The site on this target, an ATPase from Actinomycetes (possibly a single domain of it), is rich in charged side chains and exposed backbone, with only scattered nonpolar patches. Polar groups are costly to strip of water, so a binder has to offer well-placed partners for those it buries while still fitting the surface closely.

Target sequence: MNNAVQEATEIDPLDRIEKNIKINAGPEKVFEIVSRPGWWINDGTEIDPEPDLRQEGDVTVVSSPKLGEYRMQTVASDPPHYVAIRWHHQLPDDGIKRSTLVEFRLEPQPDGVLLSVVESGFSKLQKPREDWLADRAGNTEGWELELGLVRALVEAS

Starting design, a 91-residue minibinder: MSEEEEIFKEKDELFKKYMEYVQAYLQSLEPPKSREEILELLENIKELLEDSPEALREIEKLEGSDLGEYGMMKKIINLLDKYYKKFKEER

Folding the sequences together gives this model.
Amino acid sequence: MNNAVQEATEIDPLDRIEKNIKINAGPEKVFEIVSRPGWWINDGTEIDPEPDLRQEGDVTVVSSPKLGEYRMQTVASDPPHYVAIRWHHQLPDDGIKRSTLVEFRLEPQPDGVLLSVVESGFSKLQKPREDWLADRAGNTEGWELELGLVRALVEAS
Amino acid sequence: MSEEEEIFKEKDELFKKYMEYVQAYLQSLEPPKSREEILELLENIKELLEDSPEALREIEKLEGSDLGEYGMMKKIINLLDKYYKKFKEER
Repeated sequence: MNNAVQEATEIDPLDRIEKNIKINAGPEKVFEIVSRPGWWINDGTEIDPEPDLRQEGDVTVVSSPKLGEYRMQTVASDPPHYVAIRWHHQLPDDGIKRSTLVEFRLEPQPDGVLLSVVESGFSKLQKPREDWLADRAGNTEGWELELGLVRALVEAS
Repeated sequence: MSEEEEIFKEKDELFKKYMEYVQAYLQSLEPPKSREEILELLENIKELLEDSPEALREIEKLEGSDLGEYGMMKKIINLLDKYYKKFKEER
């Protein structure tokens, strides 16, 4: 029986983004924001207060006339501590799903929370290593900006 | 179709073409773009917006920024959206 070989798929050690930010707000307030699938799909100026969301089965489709459509699927949730959202890239004609996993964790702090994001699975996007490394680099820049938007939103209220 | 209507249609198509180009990148539908490719896009947008000193200044500021490729493309889609709306309002 060769199940161990199939289960031991090697993950490229560069296949991961991890960023965090300290936010001076309670974990429930932050979790309400980051548990919304695709909250980070915006033009970089603010988190969309009235997002255009629709359901396609277990997939939430985030629509933006400016930015296009993005498909998200919540796969785990432990409020107010943790949520995992699968970010589906467009499916090619071959039917192979291409996605990354986005995980948010809230660690209590004396005066707020430490919000962490981890995105992984770029190597499974079925594209050249150079290309998914570029995707990883772009999303690294994006997460820094988006985490700042979360802090700005909750600390301004 | 009058000459004015043809010019409007041609500019409308260029706005949409450039916005779709950026959207495809942001949605990961196309391969990542190099900084050189993004700067080439900005030269094309300067031609589209050549009659707007405000737009040209915004583009020059962006060209001189230390943003990465993703950050630049986010700024470009915002710029295109802003000036596309102004373009449609002039009709």

Binding was never measured, and all structures and outcomes here are computed predictions. Each trial mutated the best design so far, called the parent.

## Trial 1: Y70S, K74A, I77F

Together, Y70S, K74A and I77F in the binder's fourth helix were predicted to be strongly deleterious. In the parent, binder Tyr70 lay against target Gly138 and Gly142, where the absence of side chains lets a ring approach a helix closely. Binder Lys74 formed a salt bridge with target Glu146 and a hydrogen bond to the Asn42 backbone, while binder Ile77 rested on target Lys66. The variant could not be placed reliably, and the damage could not be assigned to any one mutation.

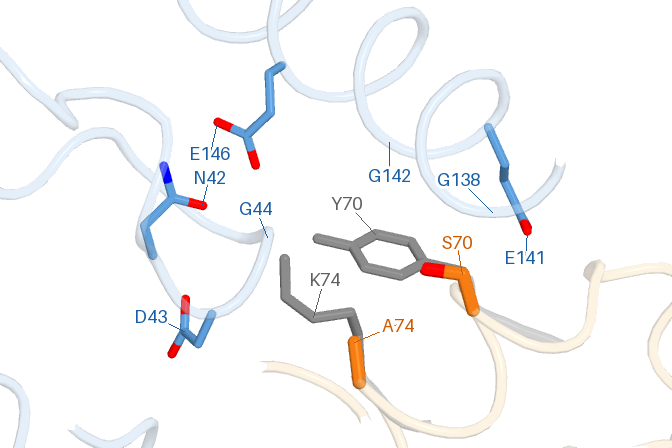
K74A and Y70S overlaid on the parent's pose, with old side chains gray, new ones orange and target residues, including Asn42, Gly138, Gly142 and Glu146, blue. These views use one predicted model apiece and draw its polar contacts as dashes; the discussion ignores those that don't recur across predictions.

## Trial 2: Q27N, L67R

Pairing Q27N in the first helix with L67R in a loop was expected to reduce affinity. Binder Gln27 had reached a target strand, touching Gly68 and Tyr70 and hydrogen bonding to the Glu69 backbone. Binder Leu67 only grazed target Glu141. An arginine there might have paired with that acid, but no dependable pose emerged to show what either new residue did.

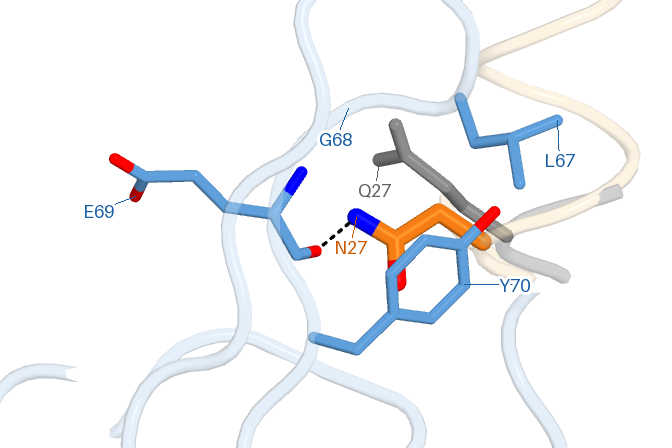
Q27N beside target Leu67, Gly68, Glu69 and Tyr70.

## Trial 3: G68N, K74G

The combination of G68N and K74G was predicted to be neutral, and the parent was retained. The backbone hydrogen bond from binder loop residue 68 to target Glu141 disappeared, as did the interactions of binder Lys74. The binder also adopted a different pose, with Gly74 just within reach of target Ala76, Ser77, Asp78 and Tyr82. The tie therefore said little about the worth of the original contacts.

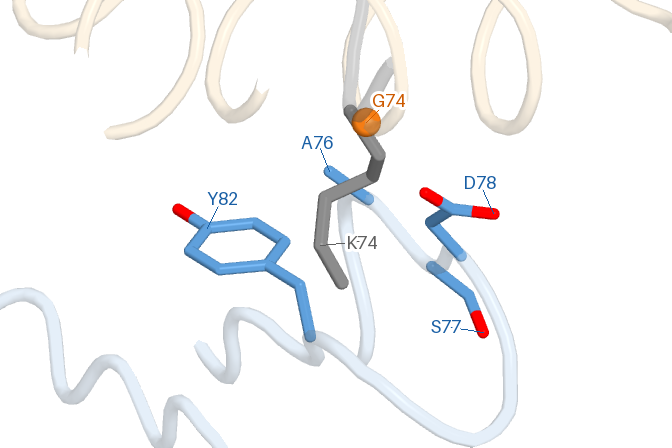
K74G with the parent overlaid on the new pose, near target Ala76, Ser77, Asp78 and Tyr82.

## Trial 4: E30G

With E30G, in the loop after the first helix, the design was predicted to bind more tightly and became the parent. Neither residue at position 30 had a persistent target contact, although binder Leu29 shifted from target Gln90 to Leu91. The contacts did not explain the gain. Glycine may have let the loop relax, or removing a negative charge may have helped near an acidic surface.

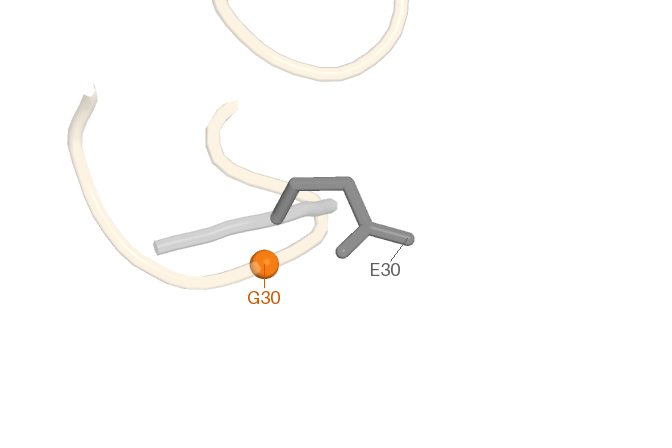
E30G, with no target residue close enough to be drawn.

## Trial 5: Q27N, S28N, L29S

The adjacent mutations Q27N, S28N and L29S were expected to enhance affinity, and all were carried forward. Binder Asn27 gave up the bond to target Glu69 but stayed against target Tyr70, hydrogen bonding to Trp87 and, through its own backbone, to His89. Where binder Ser28 had only skimmed the surface, Asn28 settled against target His89 and Asp135, bonded to Asn139 and offered its backbone to Lys127. The binder's Gly30 backbone also engaged that lysine, and Ser29 kept the contact with target Leu91.

A short amide can both donate and accept hydrogen bonds, which plausibly suited this polar patch. No mutation was isolated, however, and Q27N had also been part of the unfavorable pair in trial 2.

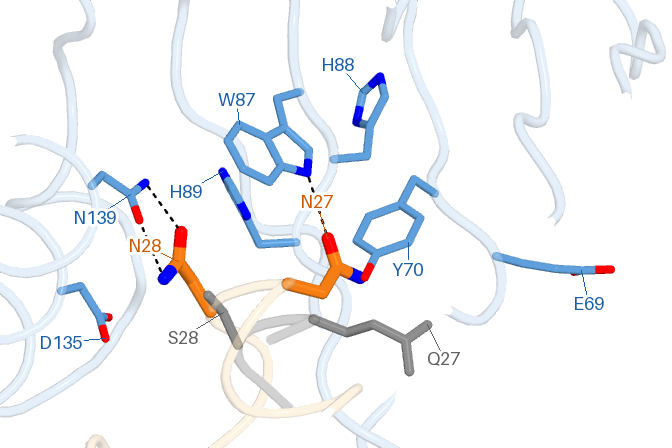
Q27N and S28N among target Tyr70, Trp87, His89, Asp135 and Asn139.

## Trial 6: Q23I, N78S

A variant carrying Q23I and N78S was predicted to bind far more weakly. In the first helix, binder Ile23 still touched target Leu67 but could not reproduce the glutamine's hydrogen bond to the Lys66 backbone. In the fourth, binder Asn78 had bridged the target's Asp43 backbone and Lys66, whereas serine engaged only Asp43. Binder Ile77 also lost contact with Lys66, so a loosened hold on that target residue seemed the likeliest explanation.

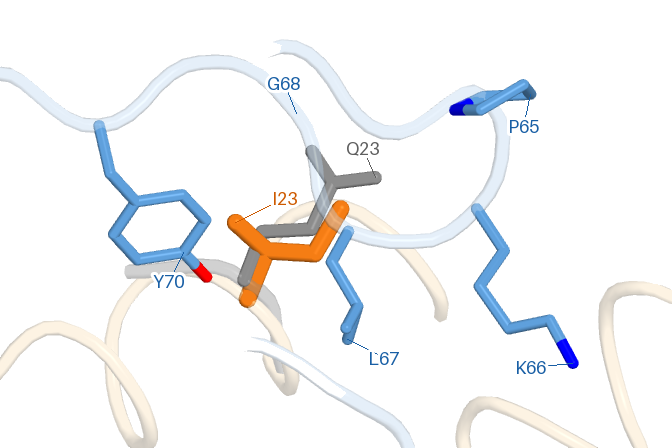
Q23I next to target Lys66, Leu67 and Gly68.

## Trial 7: L26E, G71E, D81S

L26E, G71E and D81S were expected to reduce affinity sharply. Binder Leu26 had sat at the fringe of target Leu67, Tyr70 and Trp87, the binder's Gly71 backbone had bonded to target Glu141, and binder Asp81 had leaned on target Lys66. The variant's placement was uncertain. New carboxylates beside a nonpolar patch and a glutamate could both be costly, as could losing one beside a lysine.

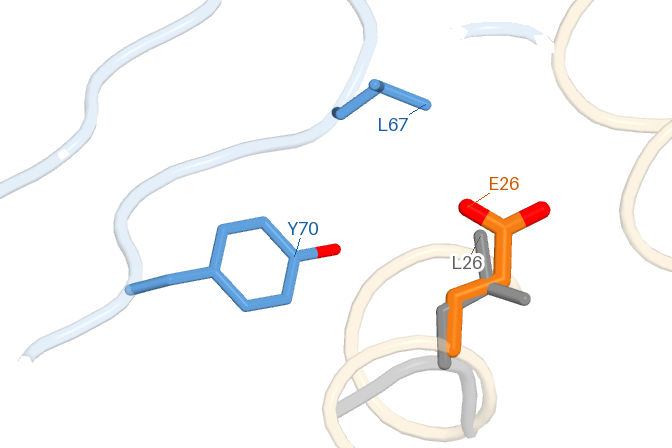
L26E overlaid on the parent's pose, near target Leu67 and Tyr70.

## Trial 8: G71K, K74I

Introducing G71K and K74I into the fourth helix was predicted to be beneficial, giving a new parent. Binder Lys71 now lay against target Glu141, although the backbone bonds from binder residues 68 and 71 to that acid were lost. Binder Ile74 gave up the lysine's bond to target Asn42 and only brushed Asn42, Asp43 and Gly44. A long, positive side chain beside Glu141 may have compensated, but no salt bridge was seen and neither mutation was tested alone.

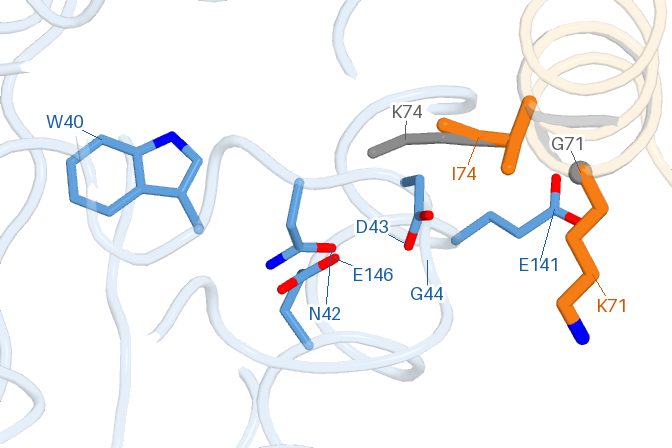
G71K and K74I with target Asn42, Asp43, Glu141 and Glu146.

## Trial 9: G30P, I77L

The prediction for G30P with I77L was strongly deleterious. Binder Gly30 had bonded through its backbone to target Lys127, and binder Ile77 had nestled against target Lys66 and Leu67. No convincing complex was obtained. Proline may have forced the loop out of shape, or leucine's different branching may have spoiled the fit.

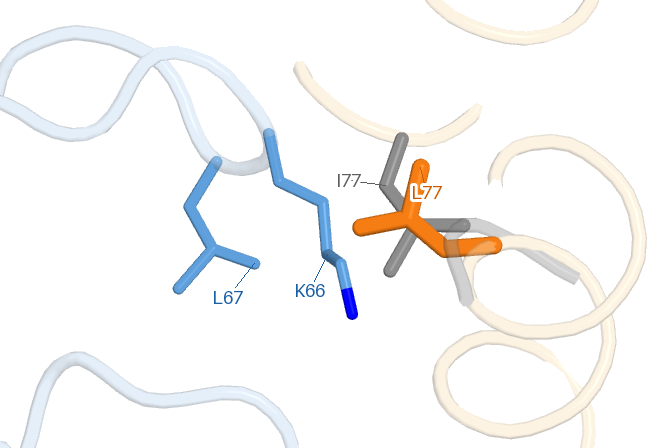
I77L beside target Lys66 and Leu67.

## Trial 10: Q23F

On its own, Q23F was expected to reduce affinity greatly. Binder Gln23 had lain along target Leu67 and Gly68 while hydrogen bonding to the Lys66 backbone, and with phenylalanine the binder had no well-defined position. The ring is bulkier and cannot make that bond. Since the smaller isoleucine in trial 6 also lacked it, the missing amide was a reasonable suspect.

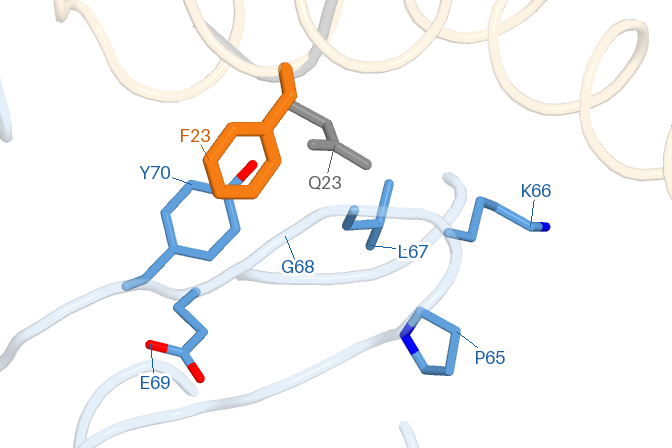
Q23F overlaid on the parent's pose, along target Pro65 to Tyr70.

## Trial 11: N27D, P31A, Y70F

With N27D, P31A and Y70F, the binder was predicted to bind much more weakly. Aspartate put a charge where binder Asn27 had met target Tyr70, Trp87 and His89. Binder Pro31 had no lasting contact but may have shaped the loop, and phenylalanine removed the hydroxyl from binder Tyr70, which had covered target Gly138, Glu141 and Gly142. These modest changes left no trustworthy pose, and their effects could not be separated.

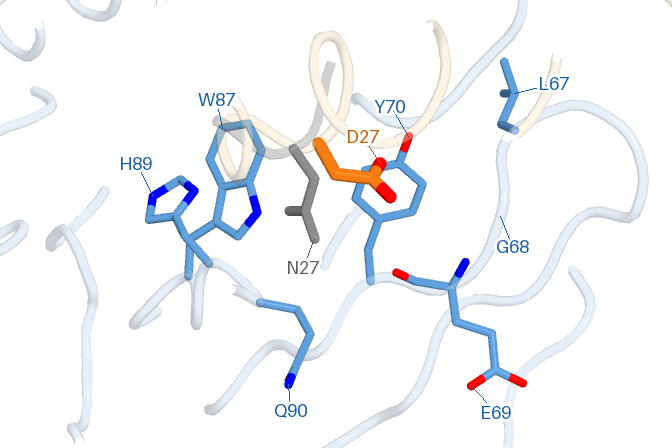
N27D overlaid on the parent's pose, near target Tyr70, Trp87 and His89.

## Trial 12: M19S, I77S

The serine mutations M19S and I77S were predicted to be highly deleterious. Binder Met19 had made only glancing contact with target Pro65 and Lys66, whereas binder Ile77 had sat against Lys66 and Leu67. Serine offers little nonpolar surface to a leucine or a lysine's carbon chain, so lost packing was plausible, although the variant could not be positioned well enough to check.

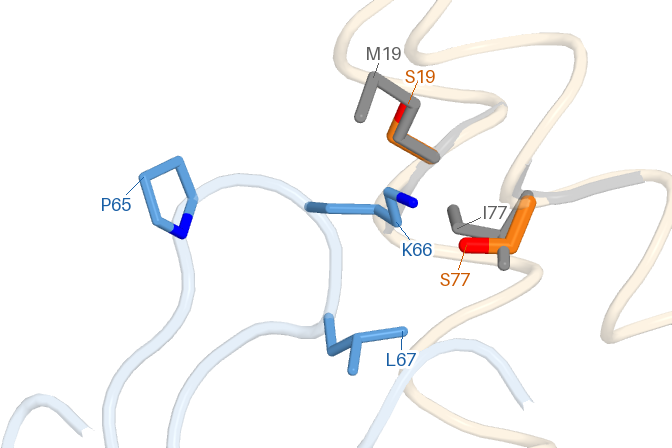
I77S and M19S overlaid on the parent's pose, by target Pro65, Lys66 and Leu67.

## Trial 13: L26Y, K71Y

Much weaker binding was predicted for L26Y with K71Y. Both rings found partners: binder Tyr26 met target Tyr70, and binder Tyr71 met target Leu145 in place of Glu141. Meanwhile binder Asn28 lost its hydrogen bonds to target His89, Lys127 and Asn139. The new packing apparently did not repay the disruption of that polar network.

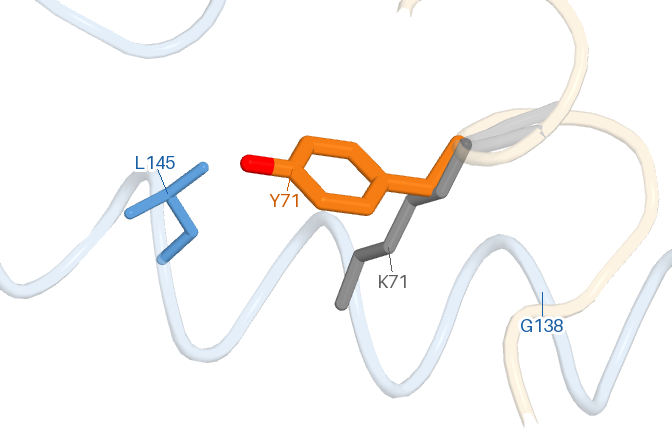
K71Y with the parent overlaid on the new pose, near target Gly138 and Leu145.

## Trial 14: Q23M, D81Y

Q23M and D81Y together were expected to reduce affinity severely. Both original binder residues had contacted target Lys66, and no credible pose survived their replacement. Methionine is close to glutamine in size but lacks its amide, again suggesting a role for the hydrogen bond. Exchanging an acid for a large ring beside the lysine could also have contributed.

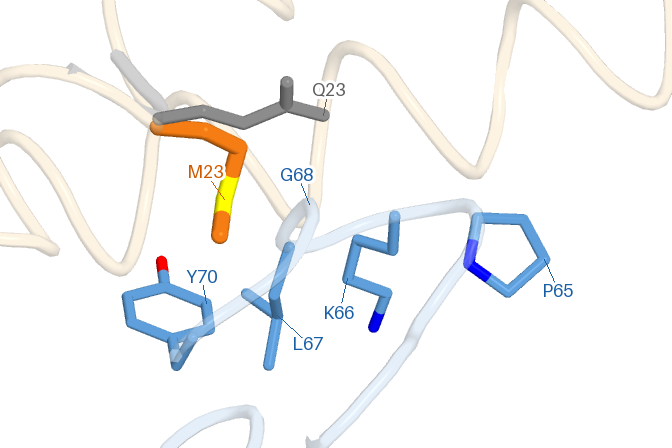
Q23M overlaid on the parent's pose, beside target Lys66, Leu67 and Gly68.

## Trial 15: L26Y

Tested alone, L26Y was predicted to be strongly deleterious. Binder Tyr26 made only marginal contact with target Tyr70 and Trp87, and binder Asn78 lost its bond to the target's Asp43 backbone. As in trial 13, hydrogen bonding suffered elsewhere, suggesting that the larger ring disturbed how the binder sat. The earlier loss therefore need not have come from K71Y.

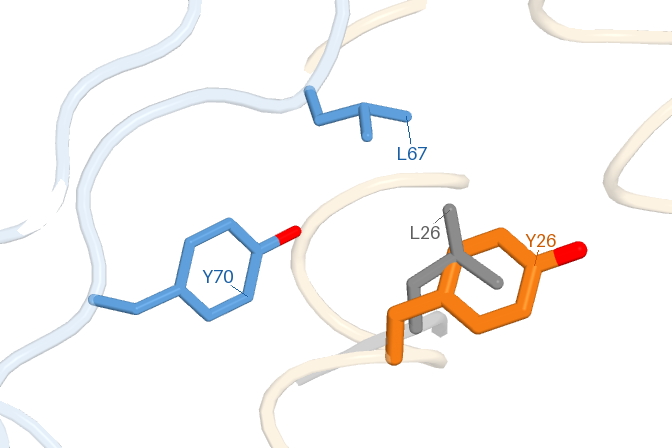
L26Y near target Leu67 and Tyr70.

## Trial 16: M19Y, S29M, I77Y

The variant with M19Y, S29M and I77Y was predicted to bind far more weakly. Binder Met19 and Ser29 had been peripheral, the latter just reaching target His89 and Gln90, while binder Ile77 had fitted against target Lys66 and Leu67. Crowding by Tyr77 was one possible cause, but the pose was too uncertain to tell.

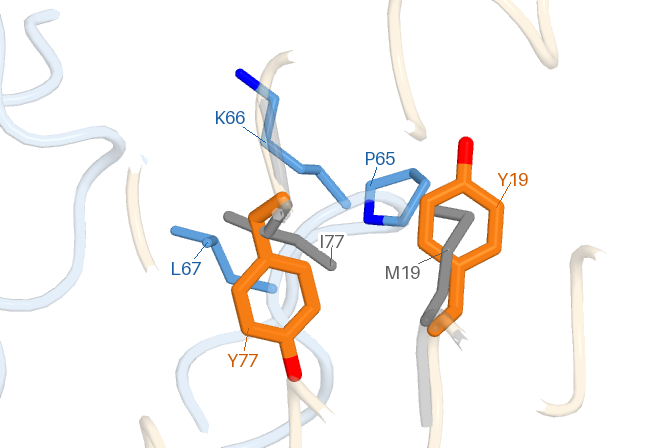
I77Y and M19Y overlaid on the parent's pose, by target Pro65, Lys66 and Leu67.

## The final design

The best design came from trial 8. It carried Q27N, S28N, L29S, E30G, G71K and K74I, had a confidently modelled interface, and was predicted to bind far more tightly than the start.

Final sequence: MSEEEEIFKEKDELFKKYMEYVQAYLNNSGPPKSREEILELLENIKELLEDSPEALREIEKLEGSDLGEYKMMIKIINLLDKYYKKFKEER

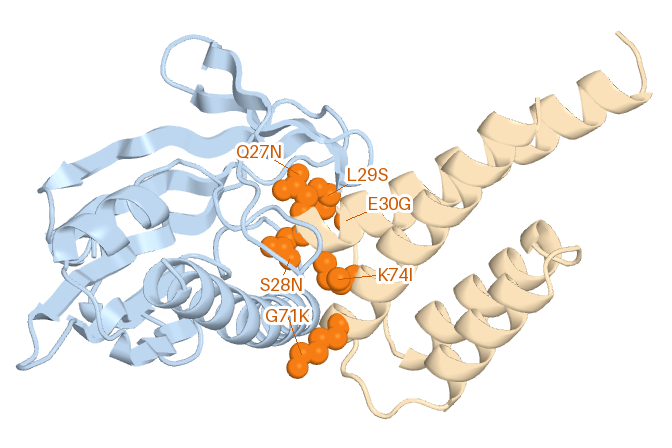
The final complex, with the target pale blue, the binder pale orange and side chains that differ from the start as orange spheres.

## What the target wants

Around target Lys66 and Leu67, the predictions favored binder Gln23 for its backbone-binding amide, Ile77 for nonpolar packing, Asn78 to bridge to target Asp43, and Asp81 beside the lysine. At the polar patch around target Trp87, His89, Lys127 and Asn139, they favored short neutral amides at binder positions 27 and 28, with glycine at 30. Along the target's helical surface, binder Pro32 met Asp131 and Ala134, Tyr70 covered the glycines, and Lys71 lay against Glu141. Binder position 74 did not need to be lysine.

The predictions argued most directly for Gly30 and against aromatic rings at binder positions 23 and 26, since single mutations supported those points. More tentatively, from combined mutations, they disfavored other nonpolar residues at 23, every tested replacement of Ile77, proline at 30, and new acids at 26, 27 or 71.